Researcher: The site on this DUF6634 family protein from Rhodopseudomonas palustris mixes greasy side chains, charges and exposed strand backbone. How does a nanobody satisfy all three?

The target is: MDLEARIIAASEECDLIRASGGPDDALLADAPTLDPYEFEQISAFRIFRGIVRGHPQLHDGDQISTTLVIAVDPHLRWARTLTGWYRLRHPK

The starting nanobody is: QVQLVESGGGLVQAGGSLRLSCAASRRDFEDYNIAWFRQAPGKEREFVAKIKWIDGSTTYGDSVKGRFTISRDNAEYLVYLQMDSLKPEDTAVYYCAAAPAEVINIRSSRYVYWGQGTQVTVSS

Backbone model:
């Protein structure tokens, strides 16, 4: 699947989740955290940069840059990137 | 999962050039950053170069800056390492490796998939 199709699919998924009241506690409980975090502009895209914990493929304590940000909680408790969900803790 | 196959290694004289290729076999190739590492006999594995899939940005090890160029062909799922102005100290087994796109450090332990390696020998 090319990148544009992946962005569209992720956006549609987020629209459905928002229509049902946003991601529930069960979905977010398994999501890794970014703490601290910050927004970063990469070329034409926005991403988060931060210290990750609880990600199934990444090492706890690493500084990372997320994939493309698709949606962000207005209360900054969570974000959806192209590849998954994050819980947001403290801004940098 | 990503399978990686290196090619293009060989024997070359100092001052010469060589291009290595890394072929990936998965449609989700863009979820990973691809890097080249090398290991000379009796030495630790050394970071050479990496390329991010999101914007094509590149990072180089200090010993190869200005001489090596990493690039991608996203349509063919190929990553290249163009090596110019080769020196005898570039002699090593060269490996391509993949880490999740979120990984930004250059530690080899963060790379999940590795090719088998291709030998590059630079004679004086």
């Amino acid at each position: 699947m090319d990148l544009e199709a992946r962005i569209i699919a992720a956006s549609e998924e987020c629209d459905l989740i928002r229509a049902s009241g946003g991601p529930d506690d069960a979905l977010l409980a398994d999501a890794p955290t970014l703490d601290p975090y910050e927004f970063e502009q990469i070329s034409a895209f926005r991403i988060f940069r931060g210290i990750v914990r609880g990600h199934p493929q990444l090492h706890d304590g690493d500084q990372i840059s997320t994939t493309l940000v698709i949606a962000v909680d207005p209360h900054l408790r969570w974000a959806r990137t192209l590849t998954g969900w994050y819980r947001l803790r403290h801004p940098k | 999962q990503v399978q990686l196959v290196e090619s293009g290694g060989g024997l070359v004289q100092a001052g010469g050039s060589l291009r290595l290729s890394c072929a990936a076999s998965r449609r989700d190739f863009e979820d990973y950053n691809i890097a080249w590492f090398r290991q000379a006999p009796g030495k630790e594995r050394e970071f050479v170069a990496k390329i991010k899939w999101i914007d094509g940005s590149t990072t180089y090890g200090d010993s190869v800056k200005g001489r090596f160029t990493i690039s991608r062909d996203n349509a063919e799922y190929l990553v290249y390492l163009q090596m110019d102005s080769l020196k005898p100290e570039d002699t090593a087994v060269y490996y391509c490796a993949a880490a999740p796109a979120e990984v930004i450090n250059i530690r080899s332990s963060r790379y999940v998939y590795w090719g088998q390696g291709t030998q590059v020998t630079v004679s004086s």

Modeller: Every structure and outcome here is a computed prediction, with nothing measured in a lab. Numbering runs sequentially along each chain, without an antibody scheme. Initially, the binder's CDR1 loop pairs E30 and D31 with target R6, CDR2 rests on target I42 and F45, and CDR3 lies along target residues 58 to 66.

Researcher: Which direction does binding move with binder replacements R to E at position 107, S to L at 109 and Y to S at 111?

Modeller: Downward, the prediction says. Originally R107 grazes target D62, S109 grazes target H59, and Y111 has no stable partner. The variant cannot be placed reliably, and such faint contacts hardly explain why.

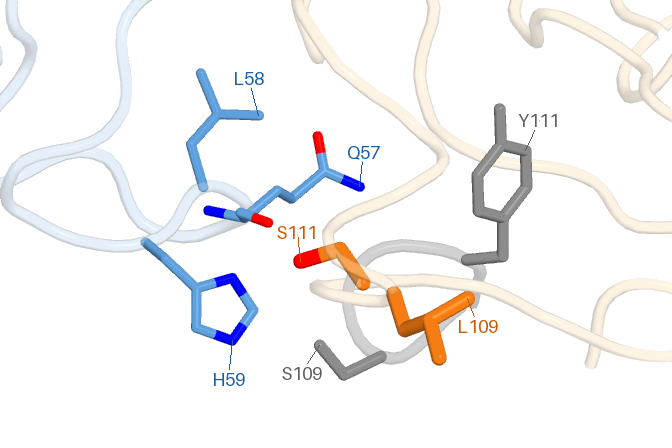
Y to S at 111 and S to L at 109, overlaid on the earlier pose near target Q57, L58 and H59, with old side chains gray, new ones orange and target residues blue. Throughout, dashed lines are the polar contacts of just the one model drawn; the description keeps to bonds found in a majority of the models.

Researcher: Does a variant with I to F at position 54, D to W at 55 and R to G at 110 lose affinity?

Modeller: Yes, predicted affinity falls sharply, with no dependable pose. I54 and D55 originally meet target F45 and I42. Glycine cannot keep R110's salt bridge to target D62, which may contribute.

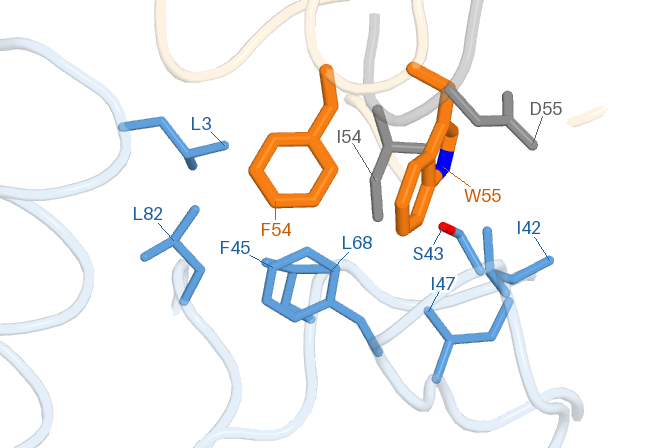
I to F at 54 and D to W at 55, near target I42, F45 and I47.

Researcher: Would R to M at position 27, I to M at 104 and R to E at 110 raise or lower binding?

Modeller: Lower it greatly, most likely, and the pose becomes uncertain. R27 has no steady contact to lose, but I104 normally lies against target Q63, I64 and S65. Glutamate at 110 would face target D62, plausibly turning attraction into repulsion.

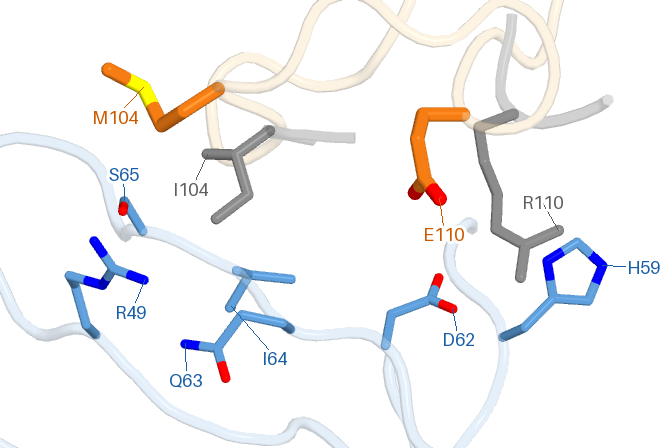
I to M at 104 and R to E at 110, near target H59, D62 and I64.

Researcher: What happens to binding with K to R at position 52 and A to P at 101?

Modeller: It likely goes up, making this the best design so far. Arginine just reaches target I42 and S65, where lysine holds nothing. Proline sits against target T67, which alanine only brushes, and binder I54 gains target I42 and T67. The loops may fit more closely, though neither replacement is isolated.

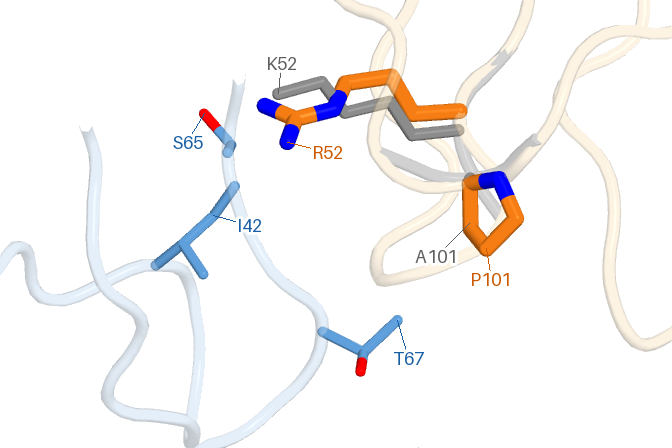
A to P at 101 and K to R at 52, near target I42, S65 and T67.

Researcher: Tell me plainly whether E to D at position 30 with R to K at 52 helps or harms binding.

Modeller: Harms, by prediction. The shorter aspartate loses glutamate's light touch on target D2 and R6, and lysine no longer reaches target I42. Binder W53 and I54 also shed contacts, so reach may matter even when charge is conserved.

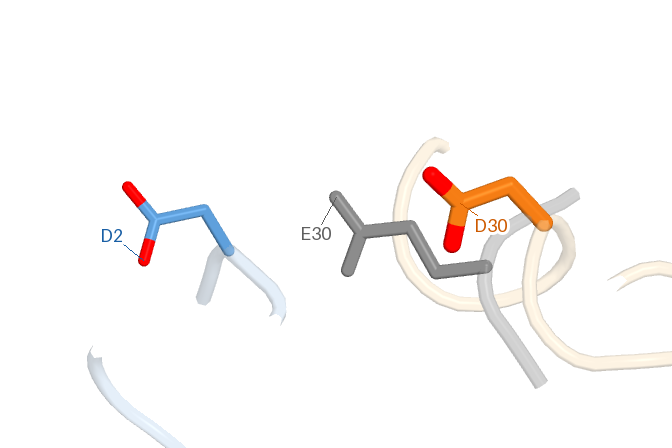
E to D at 30, near target D2.

Researcher: Where does binding go with E to N at position 30, R to L at 52 and N to Y at 105?

Modeller: Steeply downward in the model, with no trustworthy placement. The original residues touch the target only lightly, N105 at target D62, so the contacts leave this unexplained.

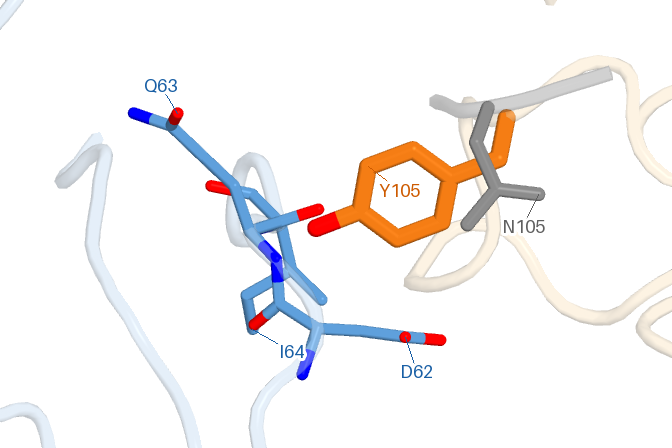
N to Y at 105, overlaid on the earlier pose near target D62, Q63 and I64.

Researcher: Is affinity lost with D to W at position 31, W to Q at 53 and I to D at 104?

Modeller: Yes, it is predicted to drop. W31 gives up the salt bridge to target R6 but covers target L3, T67 and L82, which position 53 vacates. D104 gains a salt bridge to target R49, yet loses isoleucine's contact with target Q63, while binder P100 leaves target L58.

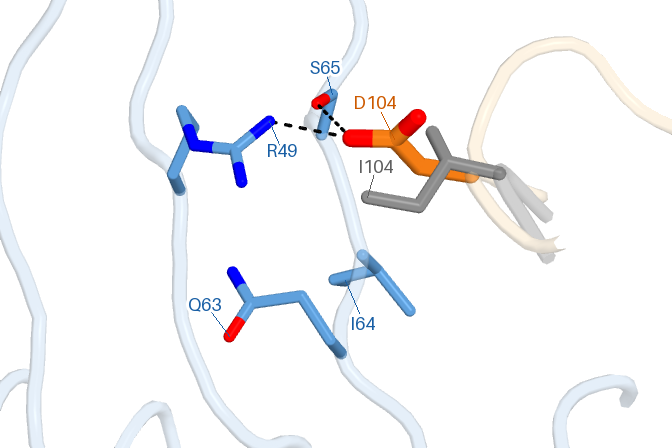
I to D at 104, near target R49, Q63, I64 and S65.

Researcher: Against the best design so far, would P to R at position 101, V to S at 103 and R to Q at 110 raise or lower binding?

Modeller: Lower it substantially, I expect. No convincing pose remains. P101 against target T67 and V103 near target L58 both turn polar, and neutral glutamine cannot form a salt bridge with target D62. Any of these could matter.

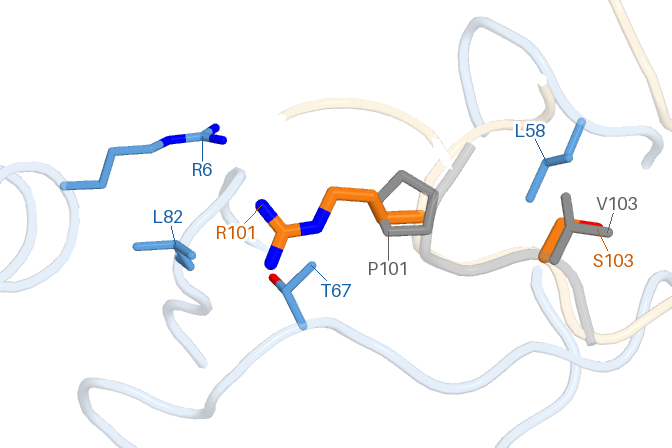
P to R at 101 and V to S at 103, near target L58 and T67.

Researcher: What becomes of binding with D to K at position 31, P to L at 100 and E to L at 102?

Modeller: It likely plunges, leaving the pose unresolved. Lysine would put a positive charge beside target R6, and P100's fit on target L58 changes. E102 normally hydrogen-bonds to target T83, which a leucine side chain cannot do.

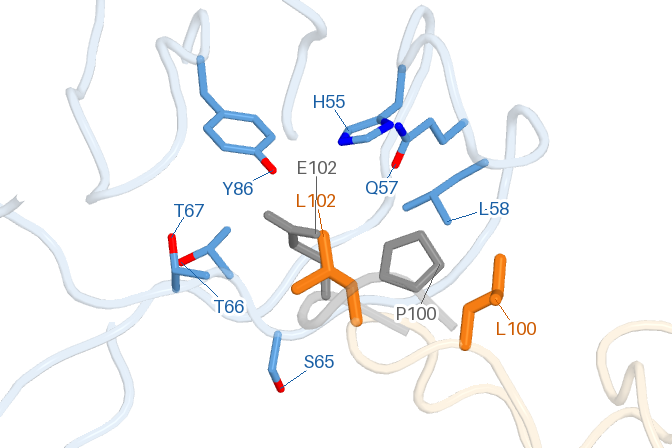
E to L at 102 and P to L at 100, near target L58, S65 and T66.

Researcher: Do P to A at position 101, I to T at 104 and N to S at 105 help or harm?

Modeller: They harm predicted binding. Alanine's contact with target T67 is thinner than proline's, and serine loses touch with target D62. T104 hydrogen-bonds to target Q63's backbone but offers less nonpolar surface than isoleucine.

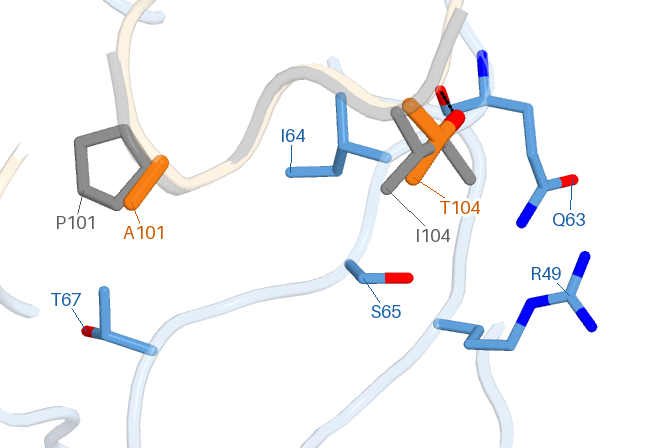
I to T at 104 and P to A at 101, near target Q63, I64, S65 and T67.

Researcher: Which way does binding move with just D to W at position 31 and W to Q at 53?

Modeller: Nowhere; the prediction stays about flat, and the pair is not kept. W31 takes over W53's patch on target L3, T67 and L82, apparently an even trade. That points to aspartate at 104 as the cost in the earlier step containing this pair.

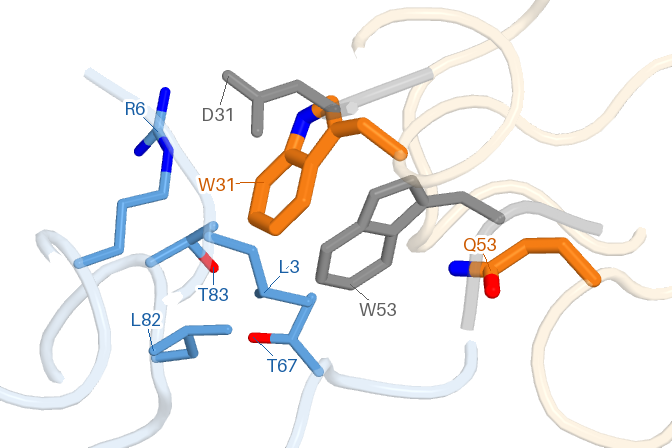
D to W at 31 and W to Q at 53, near target L3, R6, T67 and L82.

Researcher: Does a variant with D to L at position 31, N to T at 33 and D to Y at 55 lose affinity?

Modeller: No, it gains predicted affinity and becomes the best design so far. Aspartate at 55 meets only target I42, whereas tyrosine spans target I42, F45 and I47 and hydrogen-bonds to the backbone of target T66 and L68. A ring with a polar tip seems suited to greasy side chains beside exposed backbone, though the credit is shared. L31 leans on target R6 without the salt bridge, and position 33 stays out of contact. Binder R52 now bonds to target S65's backbone, and I54 reaches target L3 as W53 withdraws.

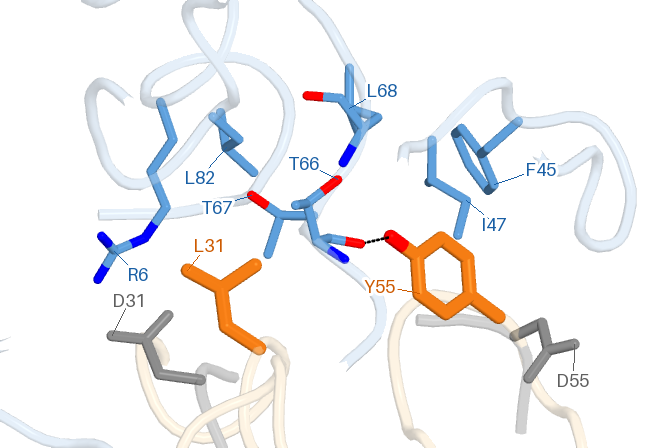
D to Y at 55 and D to L at 31, near target R6, F45, I47, T66 and L68.

Researcher: Would E to Y at position 30, P to A at 101 and S to D at 109 raise or lower binding?

Modeller: Raise it, most likely, so this is now the best design so far. Glutamate meets only target D2, while tyrosine also covers target L3, R6 and L82 and hydrogen-bonds to target M1's backbone. That broader coverage is the plausible source, since A101 loosens against target T67 and position 109 still only skims target H59.

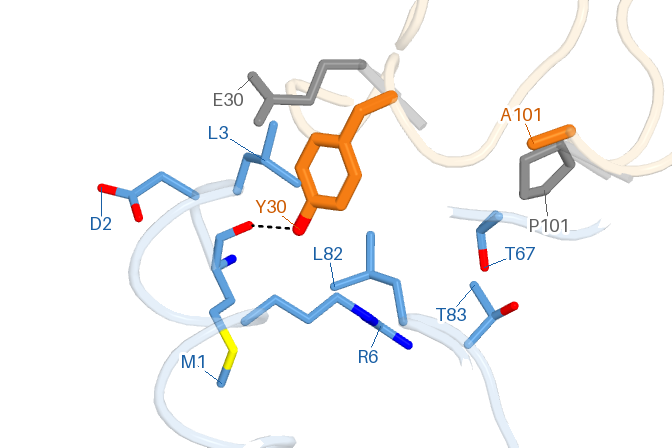
E to Y at 30 and P to A at 101, near target M1, L3, R6, T67 and L82.

Researcher: What happens to binding with Y to L at position 30 and E to L at 102?

Modeller: It likely falls a long way, and the model finds no secure pose. Both side chains lose their hydrogen-bonding groups, and both occupy broad contacts, Y30 around target L3 and E102 along target I64 to T66.

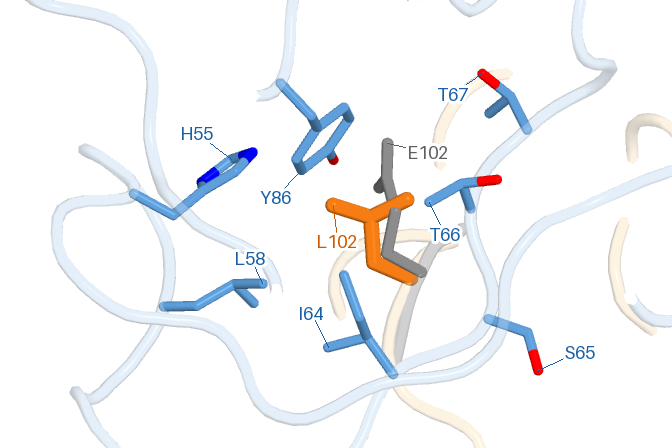
E to L at 102, near target L58, I64, S65 and T66.

Researcher: Plainly, do P to L at position 100, E to V at 102 and N to R at 105 help or harm?

Modeller: They harm badly, as modelled. L100 adds target Q57, and R105 turns a hydrogen bond with target D62 into a salt bridge. V102 keeps the backbone pairing with target S65 but loses the bond to target T83, which may outweigh those additions.

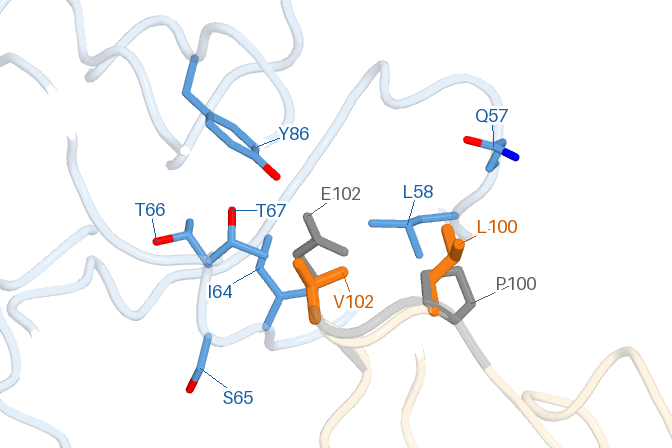
E to V at 102 and P to L at 100, near target Q57, L58 and S65.

Researcher: Which direction does binding take with Y to D at position 30, R to K at 52 and Y to D at 55?

Modeller: Far downward, by prediction. D30 holds only a hydrogen bond to target L3's backbone, K52 loses the bond to target S65, and D55 scarcely reaches target I42. Small acids presumably cannot cover what the rings do.

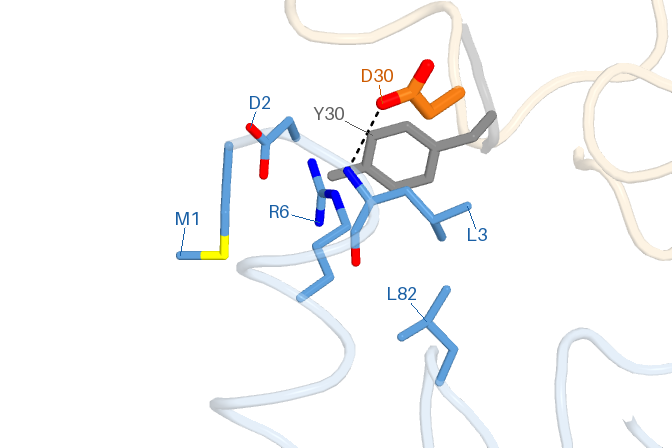
Y to D at 30, near target M1, L3, R6 and L82.

Researcher: Does affinity suffer with Y to L at position 30 and E to T at 102?

Modeller: Yes, a large loss is predicted. L30 retains only target L3. T102 still pairs with target S65's backbone but misses target L58 and T83, suggesting that polarity without glutamate's reach is insufficient.

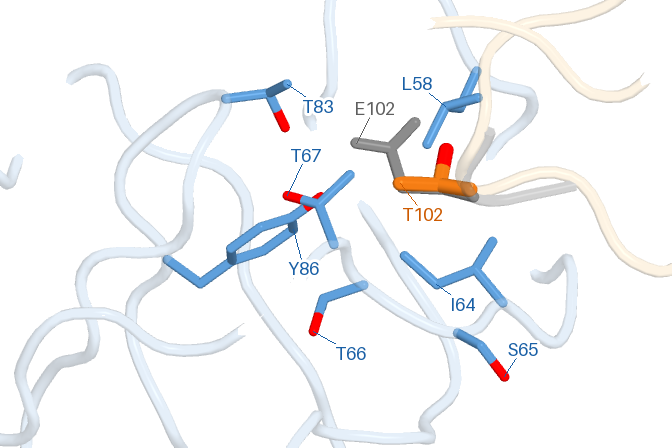
E to T at 102, near target L58, S65 and T83.

Researcher: Would D to H at position 109 and R to Q at 110 raise or lower binding?

Modeller: Lower it sharply, most likely. Position 109 remains marginal at target H59. Q110 hydrogen-bonds to target H59 and D62 but loses the salt bridge, so charge is probably what matters.

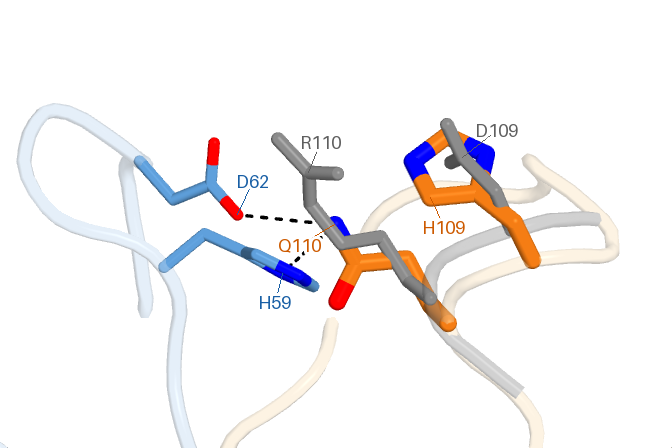
R to Q at 110 and D to H at 109, near target H59 and D62.

Researcher: What happens with D to E at position 28, L to F at 31 and I to V at 104?

Modeller: Binding likely goes down. E28 loses a faint contact with target M1, and V104 keeps isoleucine's partners. F31 extends to target L82 and T83 while binder Y30 loses target R6 and L82, so the rings may compete.

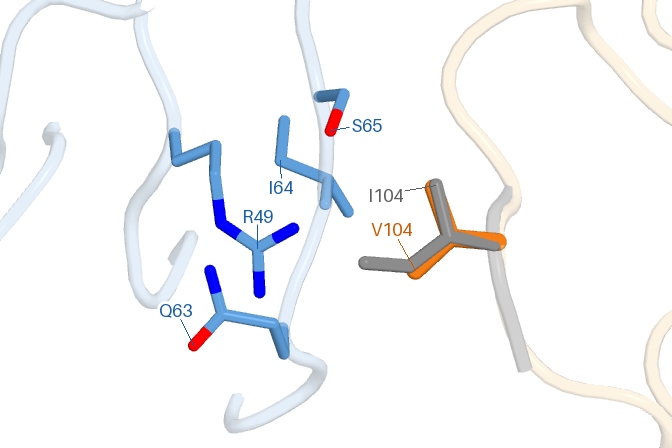
I to V at 104, near target Q63, I64 and S65.

Researcher: Which design is best overall, and what does this target want?

Modeller: The best comes from the step introducing Y30. It has a confidently modelled interface and is predicted to bind far better than the start.

Its sequence is: QVQLVESGGGLVQAGGSLRLSCAASRRDFYLYTIAWFRQAPGKEREFVAKIRWIYGSTTYGDSVKGRFTISRDNAEYLVYLQMDSLKPEDTAVYYCAAAPAEVINIRSDRYVYWGQGTQVTVSS

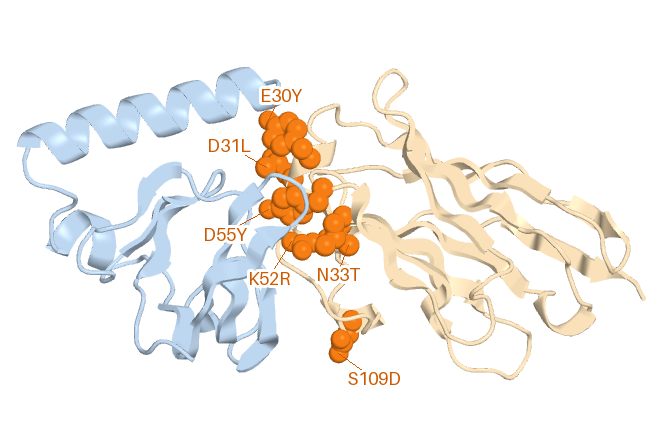
The final complex, with the target pale blue, the binder pale orange and side chains that differ from the start as orange spheres.

Modeller: The predictions favor binder tyrosines at 30 and 55, covering the target's L3 and F45 patches while hydrogen-bonding to backbone. They favor leucine at 31 against target R6, and arginine at 52 reaching target S65. In CDR3 they favor P100 on target L58, a long polar E102 reaching target T83, a nonpolar I104 along the strand, and a positive R110 opposite target D62.

They disfavor small acids at 30, 55 and 104, a second ring beside Y30, shorter or greasy side chains at 102, and loss of the charge at 110. Most of these preferences are inferred from replacements made together.